Designing a minibinder for the ferric uptake regulation protein

Our target is the ferric uptake regulation protein from Spirochaetales.

Target sequence: MLQKSYHTKTSDLISQFIQTKMDKGFTAAELSSFLKKNGVDVNKTTVYRNLDKMTESGKLTKHKSMVADGFVYQTAEEEQHCEEHIHFLCSKCGSVIHLSDKKTERYLKSLSKELGLQINLNLSSLNGLCQKCKNEN

Starting minibinder: SREERRYAFRFRIGRRYVMQQFVIRGEMPEEVRELARRFARLVEEGTDDAETERLFQELLRRLNELAQ

Predicted structure:
């Protein structure tokens, strides 16, 4: 068992984990749990150092959690998509659908003008059942 | 501080996580965070009623005010 190879395995596992969390974000605790389940038990300092390094390099964005002490991390690519569009949230399975098409944006803009509203896309969502969950009943 | 701060509201619905992001100037008020925690707990416990939906809409309204 070679300790130097664990750095490469750790980096690979971190990359693997991030790919599975691209649209839902993640916490340092969740990454630590994943690493531990995969045979890599690193301390919190190592986890935070890796996450901070990736944030500083622009690979991740870092957000304060609304509900917990600490931060939620997400890839910079997914951050860009989420910030600019209204979302549909499935109440049953939690799927997030990004309503990024120009037609949806145009309708919301038109509705806002008609009703004298200001709609903040970053703070707005549509809730309901996705096609899968709607059909499971 | 008048710095922009990035927040994420991340919670579970069933077995899956959902996340919504916000940018505000300054610190998120504790009362708004309490609303978020209350909503998240209700949804994680499987509650899906009109009061839970009203709580979510109130949370969104307050967040929109902070984003001004």
């Amino acid at each position: 068992m070679l300790q130097k190879s664990y750095h490469t395995k750790t980096s690979d596992l971190i990359s693997q984990f991030i790919q599975t969390k691209m649209d839902k974000g993640f916490t340092a605790a969740e990454l630590s749990s994943f690493l531990k389940k995969n045979g890599v038990d690193v301390n919190k300092t190592t986890v935070y150092r890796n996450l901070d390094k990736m944030t500083e390099s622009g690979k991740l964005t870092k957000h304060k959690s609304m509900v917990a002490d600490g931060f939620v991390y997400q890839t910079a690519e997914e951050e860009q998509h989420c910030e600019e569009h209204i979302h549909f949230l499935c109440s049953k399975c939690g799927s997030v659908i990004h309503l990024s098409d120009k037609k949806t944006e145009r309708y919301l803009k038109s509705l806002s003008k008609e009703l004298g509203l200001q709609i903040n896309l970053n703070l707005s969502s549509l809730n309901g059942l996705c096609q899968k969950c709607k059909n499971e009943n | 501080s008048r710095e922009e701060r990035r927040y994420a509201f991340r919670f579970r619905i069933g077995r899956r996580y959902v996340m919504q992001q916000f940018v505000i100037r300054g610190e998120m008020p504790e009362e708004v965070r309490e609303l978020a925690r209350r909503f998240a707990r209700l949804v994680e416990e499987g509650t899906d009623d009109a009061e839970t939906e009203r709580l979510f809409q109130e949370l969104l309204r307050r967040l929109n005010e902070l984003a001004q």

Everything said here about binding comes from assessing predicted structures, so both structures and outcomes are computed rather than measured.

We begin with L60Y, a substitution that is expected to hurt badly. Leu60, in the binder's second helix, only grazes the target's Leu123 and Ser125. With tyrosine there, the binder can no longer be placed reliably on the target. Such light contact hardly explains the loss, though the larger ring may fit poorly.

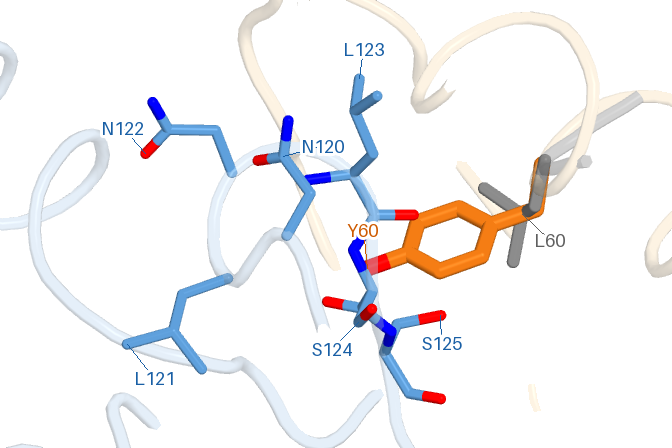
L60Y overlaid on the earlier pose near target Leu123 and Ser125, with the old side chain gray, the new one orange and target residues blue. Each close-up shows one of several predicted models, with close polar atoms joined by dashes; a bond that most other predictions lack is treated as absent in the text.

Next comes A8L/R16W/Y17M, also expected to hurt a great deal. Ala8, in the binder's first strand, rests against target His63 and Val72 and makes backbone hydrogen bonds with Lys64 and Met66. On the second strand, Arg16 brushes target Cys93 and Gly94, and Tyr17 hydrogen-bonds to target Glu30. The variant's placement is uncertain. Leucine might crowd the paired backbones, but we cannot separate the three changes.

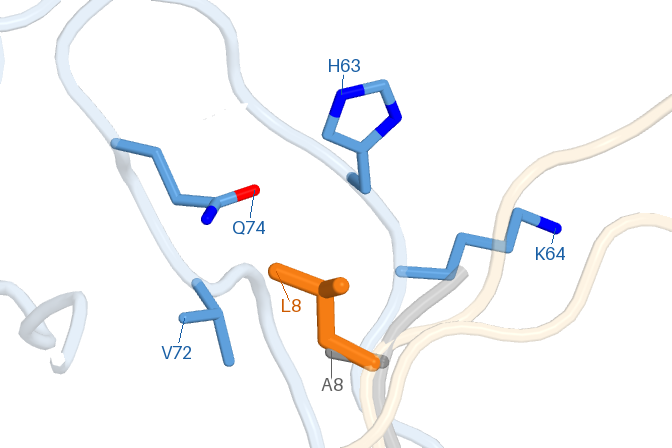
A8L beside target His63, Lys64, Val72 and Gln74.

With A8R/V18I, we expect the changes to hurt severely. The binder's small Ala8 becomes long and charged, while Val18, which lies against target Leu89 and Val96, grows by one carbon. No dependable complex emerges, so suspecting the more drastic arginine is only an inference.

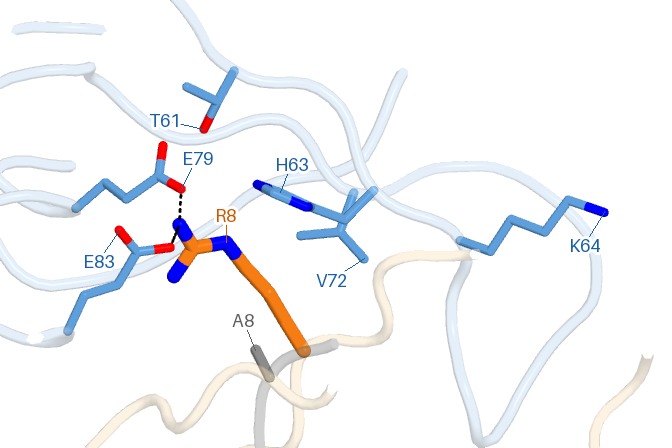
A8R among target His63, Val72, Glu79 and Glu83.

What about A8R/R16Q/V18I? It too is expected to hurt greatly relative to the starting design. Glutamine removes a positive charge from the binder near target Cys93 and Gly94, offsetting the one added at position 8. The binding arrangement remains unresolved, so restoring the net charge is no rescue.

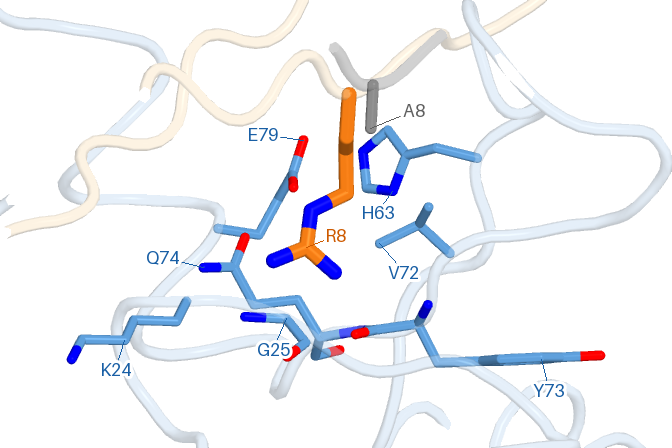
A8R superimposed on the earlier pose, with target His63, Val72, Gln74 and Glu79.

The variant Y7W/M19Q/Q21H is expected to hurt. On the binder's strands, Tyr7 leans on target Lys64 and Met66, Met19 on Lys24, Gly25 and Gln74, and Gln21 on His63. Bulkier rings or the loss of methionine's greasy chain could disturb that fit, but without a trustworthy pose we cannot say which.

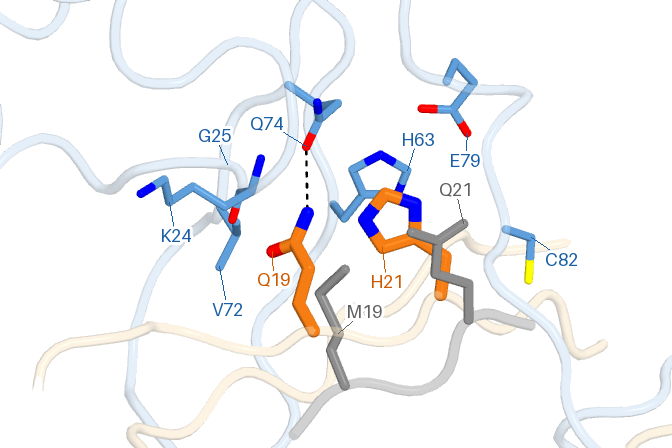
Q21H and M19Q near target Lys24, Gly25, His63 and Gln74.

Now take Y7F/F22L/L60M, which is expected to hurt substantially. The binder loses the hydroxyl of Tyr7, beside target Lys64 and Met66, and the ring of Phe22, against target Leu123. Its Leu60, also near Leu123, becomes more flexible. These are chemically conservative changes, yet together they leave the docking in doubt.

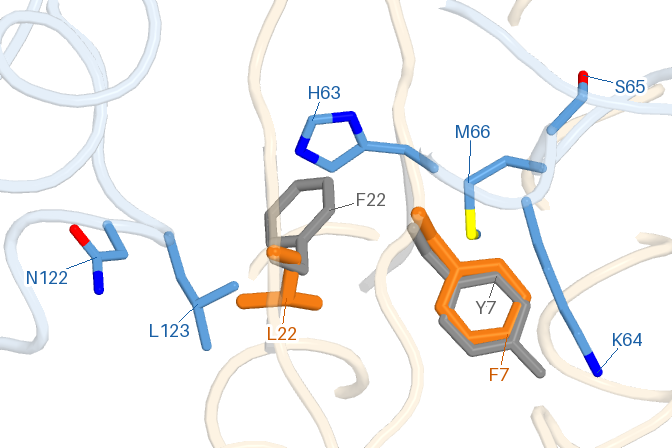
Y7F and F22L laid onto the earlier pose beside target Lys64, Met66 and Leu123.

On its own, F9E is expected to hurt. Phe9, in the binder's first strand, covers the target's hydrophobic Met66 and Val67. Glutamate offers a charge that is costly to bury there, which plausibly explains why the variant finds no convincing position.

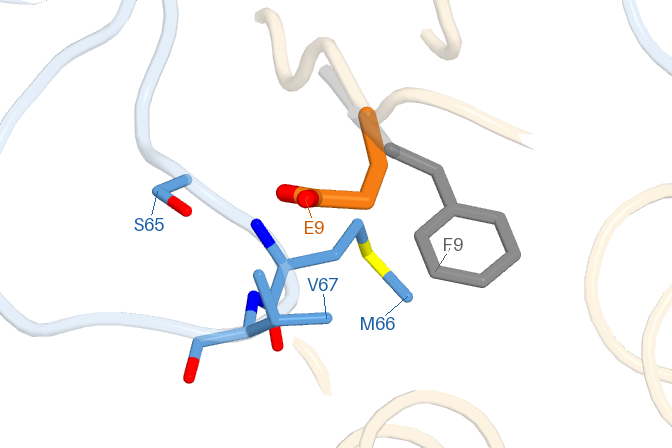
F9E overlaid on the earlier pose, with target Ser65, Met66 and Val67.

We expect the pair Y7L/M19K to hurt considerably. Leucine removes the binder's aromatic ring from target Lys64 and Met66, and lysine puts a positive charge where Met19 meets target Lys24. Lost packing and repulsion are both possible, but the modelled complex is too uncertain to decide.

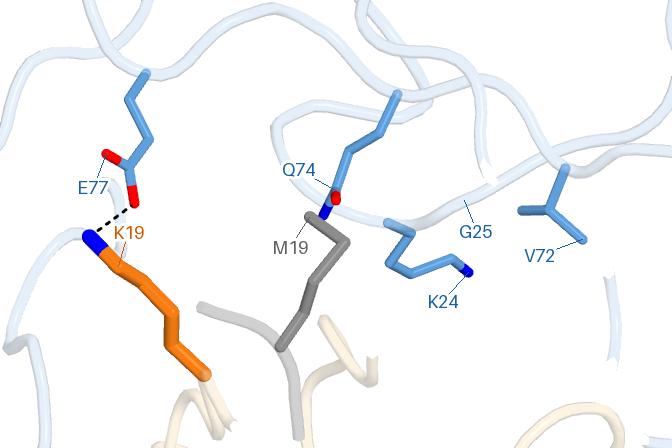
M19K near target Lys24, Gly25, Val72 and Gln74.

Moving to the binder's first helix, V32T/A36Y is expected to hurt sharply. Ala36 sits against target Met66, which binder Val32 just reaches. Tyrosine may be too large for that space, and threonine adds polarity beside a hydrophobic residue. We have no reliable pose to check either idea.

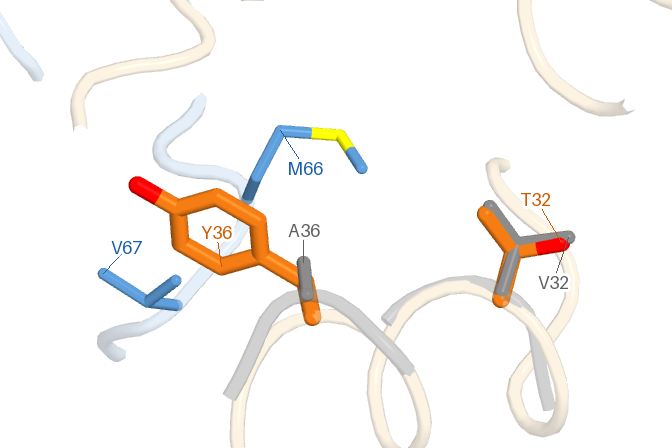
A36Y and V32T placed on the earlier pose next to target Met66 and Val67.

Back on the strands, A8D/F22L is expected to hurt badly. Aspartate brings a charge to where the binder's methyl group meets target His63 and Val72, and leucine replaces the ring against target Leu123. The binder's location becomes unclear, and either substitution could contribute.

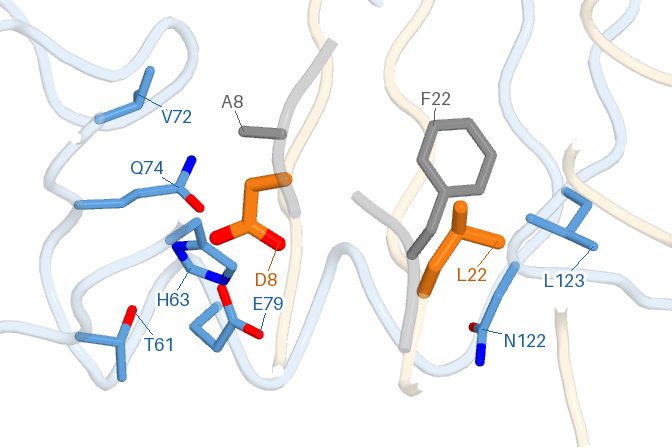
A8D and F22L superimposed on the earlier pose near target His63, Val72 and Leu123.

Consider R15E, in a binder loop: this one is expected to help. Arg15 has no lasting contact with the target, and Glu15 only skims target Asp23. Nearby, binder Tyr17 trades its hydrogen bond with target Glu30 for a backbone hydrogen bond to Asp23, while binder Val18 and Met19 lose contact with target Val96 and Gly25, respectively. These contacts do not readily explain the gain, which may come indirectly from how the loop sits. We carry R15E forward in our working design.

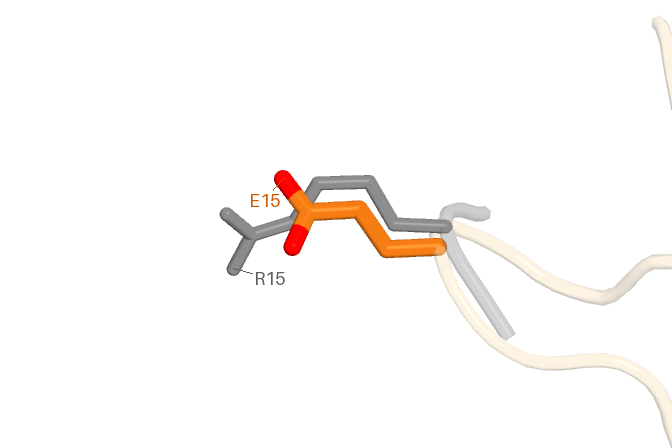
R15E with the old binder laid onto the new pose and no target residue close enough to draw.

Against that working design, R16K/Y17R/D48Q is expected to make little difference. Binder Arg17 gives up tyrosine's contacts with target Asp23 to lie against Lys24 and form a salt bridge with Glu30, but it also approaches the target's positive Lys21. The binder's Lys16 makes no steady contact, its Gln48 reaches target Ser91, and its Phe22 leaves target Met66. Gains and losses seem to cancel, and we keep none of these substitutions.

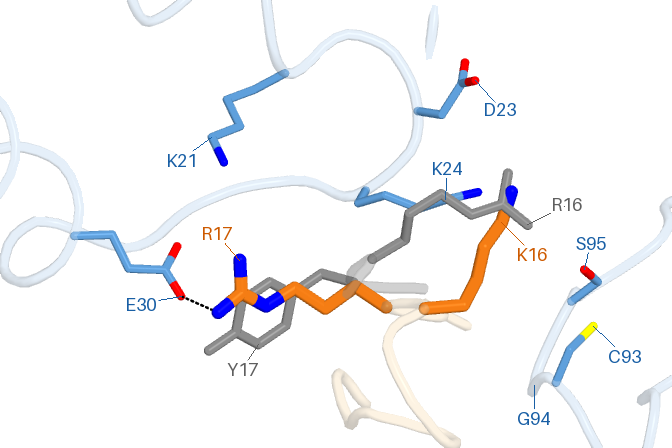
Y17R and R16K with target Lys21, Asp23, Lys24 and Glu30.

The single substitution Y7R is expected to hurt severely. Binder Tyr7 lies along target Lys64 and Met66, and with arginine there the complex has no well-defined arrangement. A ring probably suits the hydrocarbon parts of those side chains, whereas arginine would put like charges together.

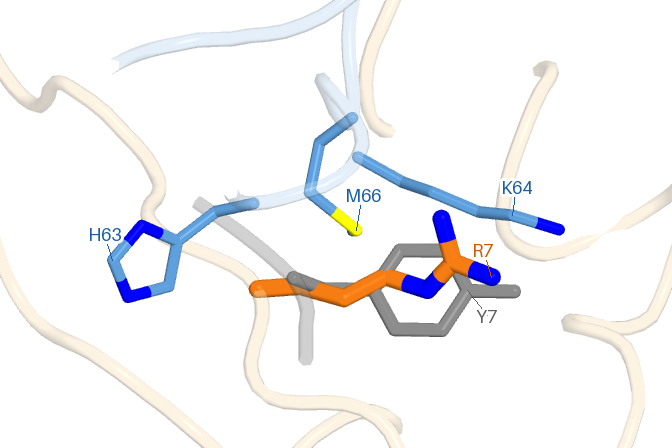
Y7R overlaid on the earlier pose beside target His63, Lys64 and Met66.

Taken together, Y17Q/A36G/F56L is expected to hurt. Binder Gln17 touches target Lys24 instead of bonding to Asp23. Gly36 lacks the methyl group that met target Met66, and Leu56 keeps target Leu89 but loses Ser125. The binder's Tyr7 and Phe22 also come away from Met66, so thinner packing around that methionine may be part of the cost.

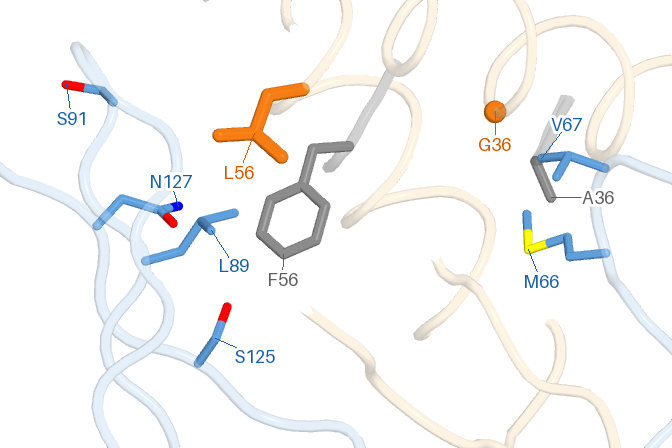
F56L and A36G with target Met66, Val67, Leu89 and Ser125.

We also expect R37Y/L60N, one change in each binder helix, to hurt. Tyr37 still contacts target Val67 but loses arginine's hydrogen bond to its backbone. Polar Asn60 only brushes target Leu123, where leucine sits snugly in the working design. Hydrogen bonds from binder Gln21 to target His63 and from binder Arg33 to target Ala68 disappear too, so the damage may be spread across several sites.

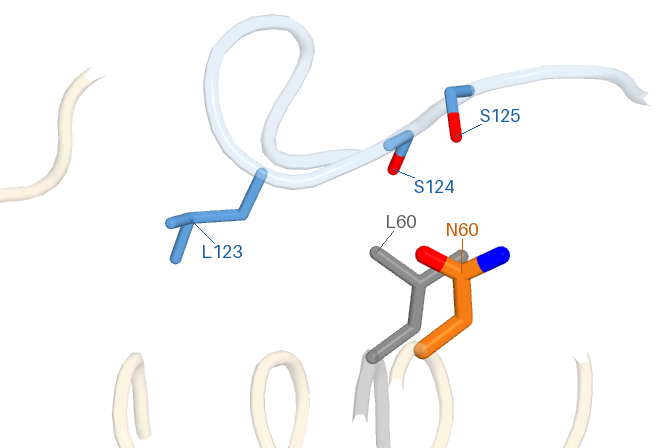
L60N near target Leu123, Ser124 and Ser125.

The combination A8V/R33L/E53Y is expected to hurt greatly. Binder Val8 keeps alanine's contacts, and Tyr53 gains packing around target Leu89 and Ser91. However, binder Leu33, though it touches Met66, cannot reproduce arginine's hydrogen bonds to the target backbone at Ser65, Met66 and Ala68. Binder Arg6 also loses its backbone pairing with target Lys64. The added packing apparently fails to make up for these bonds.

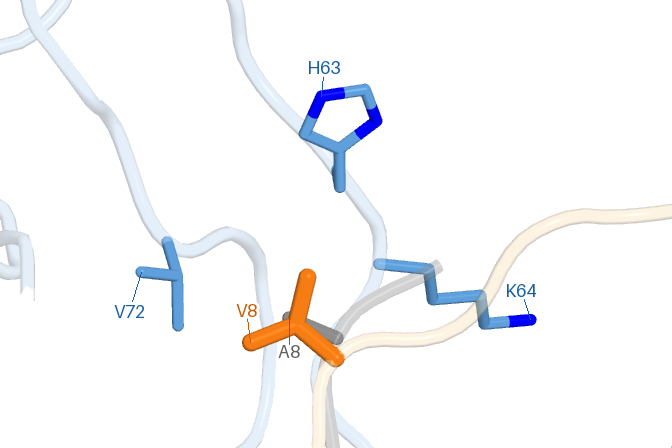
A8V beside target His63, Lys64 and Val72.

Then we have V23R/L63T/A67Q, which is expected to help. Val23, on the binder's second strand, has no persistent target partner, whereas Arg23 forms a salt bridge with target Glu79. In the second helix, Thr63 touches target Leu123 more lightly than leucine does, and Gln67 grazes target Asn120. Binder Gln21 loses its hydrogen bond to target His63. The salt bridge is an appealing explanation, but no variant isolates it. All three join R15E in the working design.

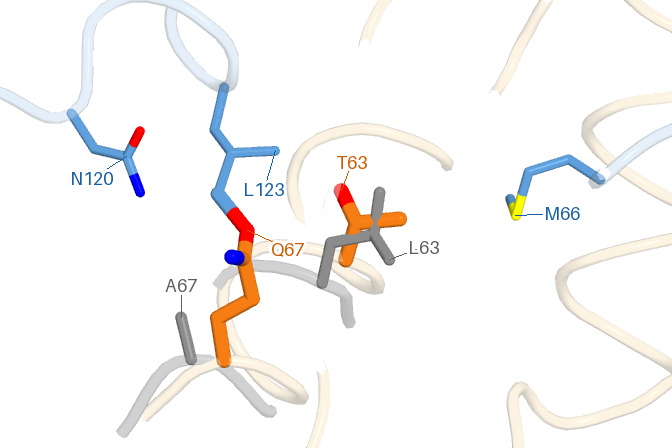
L63T and A67Q with target Met66, Asn120 and Leu123.

Adding I13V/L59V is expected to help further. Binder Ile13 contacts target Val96, while the shorter Val13 nestles against Ser91, Cys93 and Gly94. Val59, in the second helix, makes a faint new contact with target Met66. Binder Val18 gains packing with target Leu89 and Gly94, as does binder Ala40 with target Val67. The smaller side chains may together let the binder settle more closely, and we keep both.

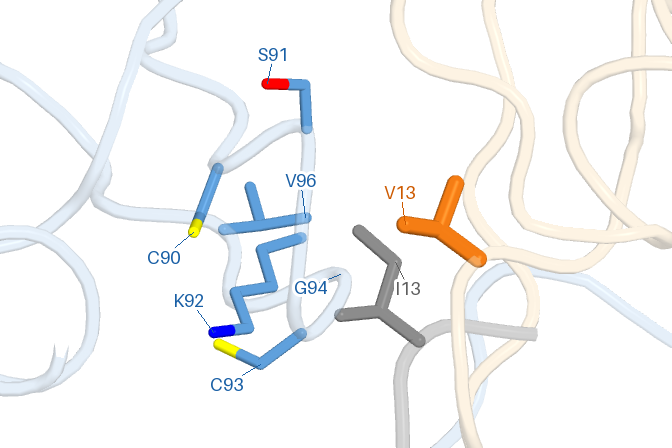
I13V among target Ser91, Cys93, Gly94 and Val96.

On this working design, A8K is expected to hurt a great deal. Lysine retains alanine's contacts and even adds a hydrogen bond to target Gln74 and a salt bridge with Glu79. Yet binder Arg6 loses its backbone bond with target Lys64, binder Tyr17 loses those with target Asp23 and Lys24, and binder Arg5 approaches the like-charged Lys64. A larger side chain here may strain the backbone pairing, which would fit the poor predictions for every variant that replaces Ala8.

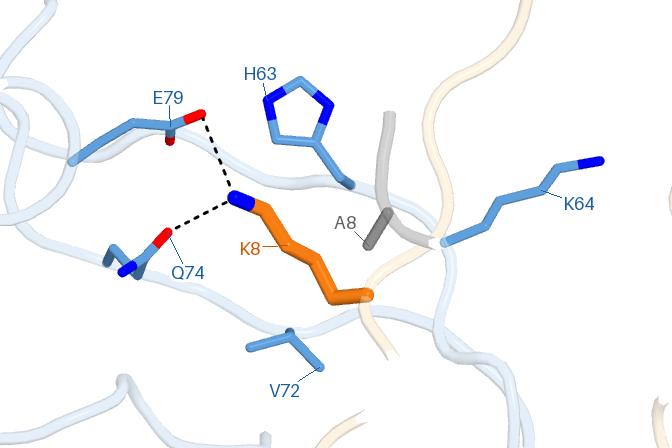
A8K beside target His63, Lys64, Val72, Gln74 and Glu79.

The best design overall therefore carries I13V/R15E/V23R/L59V/L63T/A67Q. It is predicted to bind far better than the starting design, and its interface is modelled with confidence.

Final sequence: SREERRYAFRFRVGERYVMQQFRIRGEMPEEVRELARRFARLVEEGTDDAETERLFQEVLRRTNELQQ

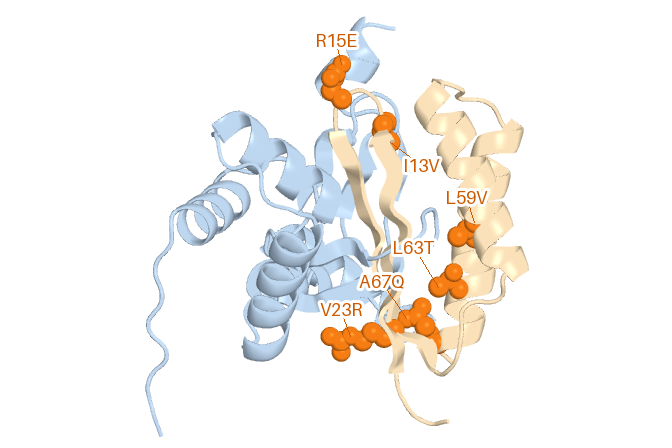
The whole final complex, with the target pale blue, the binder pale orange and side chains that differ from the start as orange spheres.

So what does this target want? The predictions favor a binder strand that pairs, through Arg6 and Ala8, with the target backbone at Lys64 and Met66. They favor a tiny side chain at position 8, flanked by aromatic Tyr7 and Phe9. Those rings join binder Phe22, Met28 and small Ala36 around target Met66, while binder Arg33 hydrogen-bonds to the neighbouring target backbone.

Beyond that core, the predictions favor compact hydrophobic residues at binder positions 13 and 18, facing the target stretch from Leu89 to Val96, and keeping Met19 and Leu60. Arginines meet the target's acidic residues, with binder Arg10 at Glu30, Arg6 at Glu79, and Arg23 at Glu79 and Glu83. At loop position 15, however, glutamate is preferred to arginine.

They argue against glutamate at binder position 9, arginine at 7 and lysine at 8. With less certainty, because the substitutions come in groups, they also disfavor other replacements for Ala8, resizing Ala36, and removing Arg33 or Arg37. In these models, new side-chain contacts are a poor trade for the backbone pairing at the heart of the interface.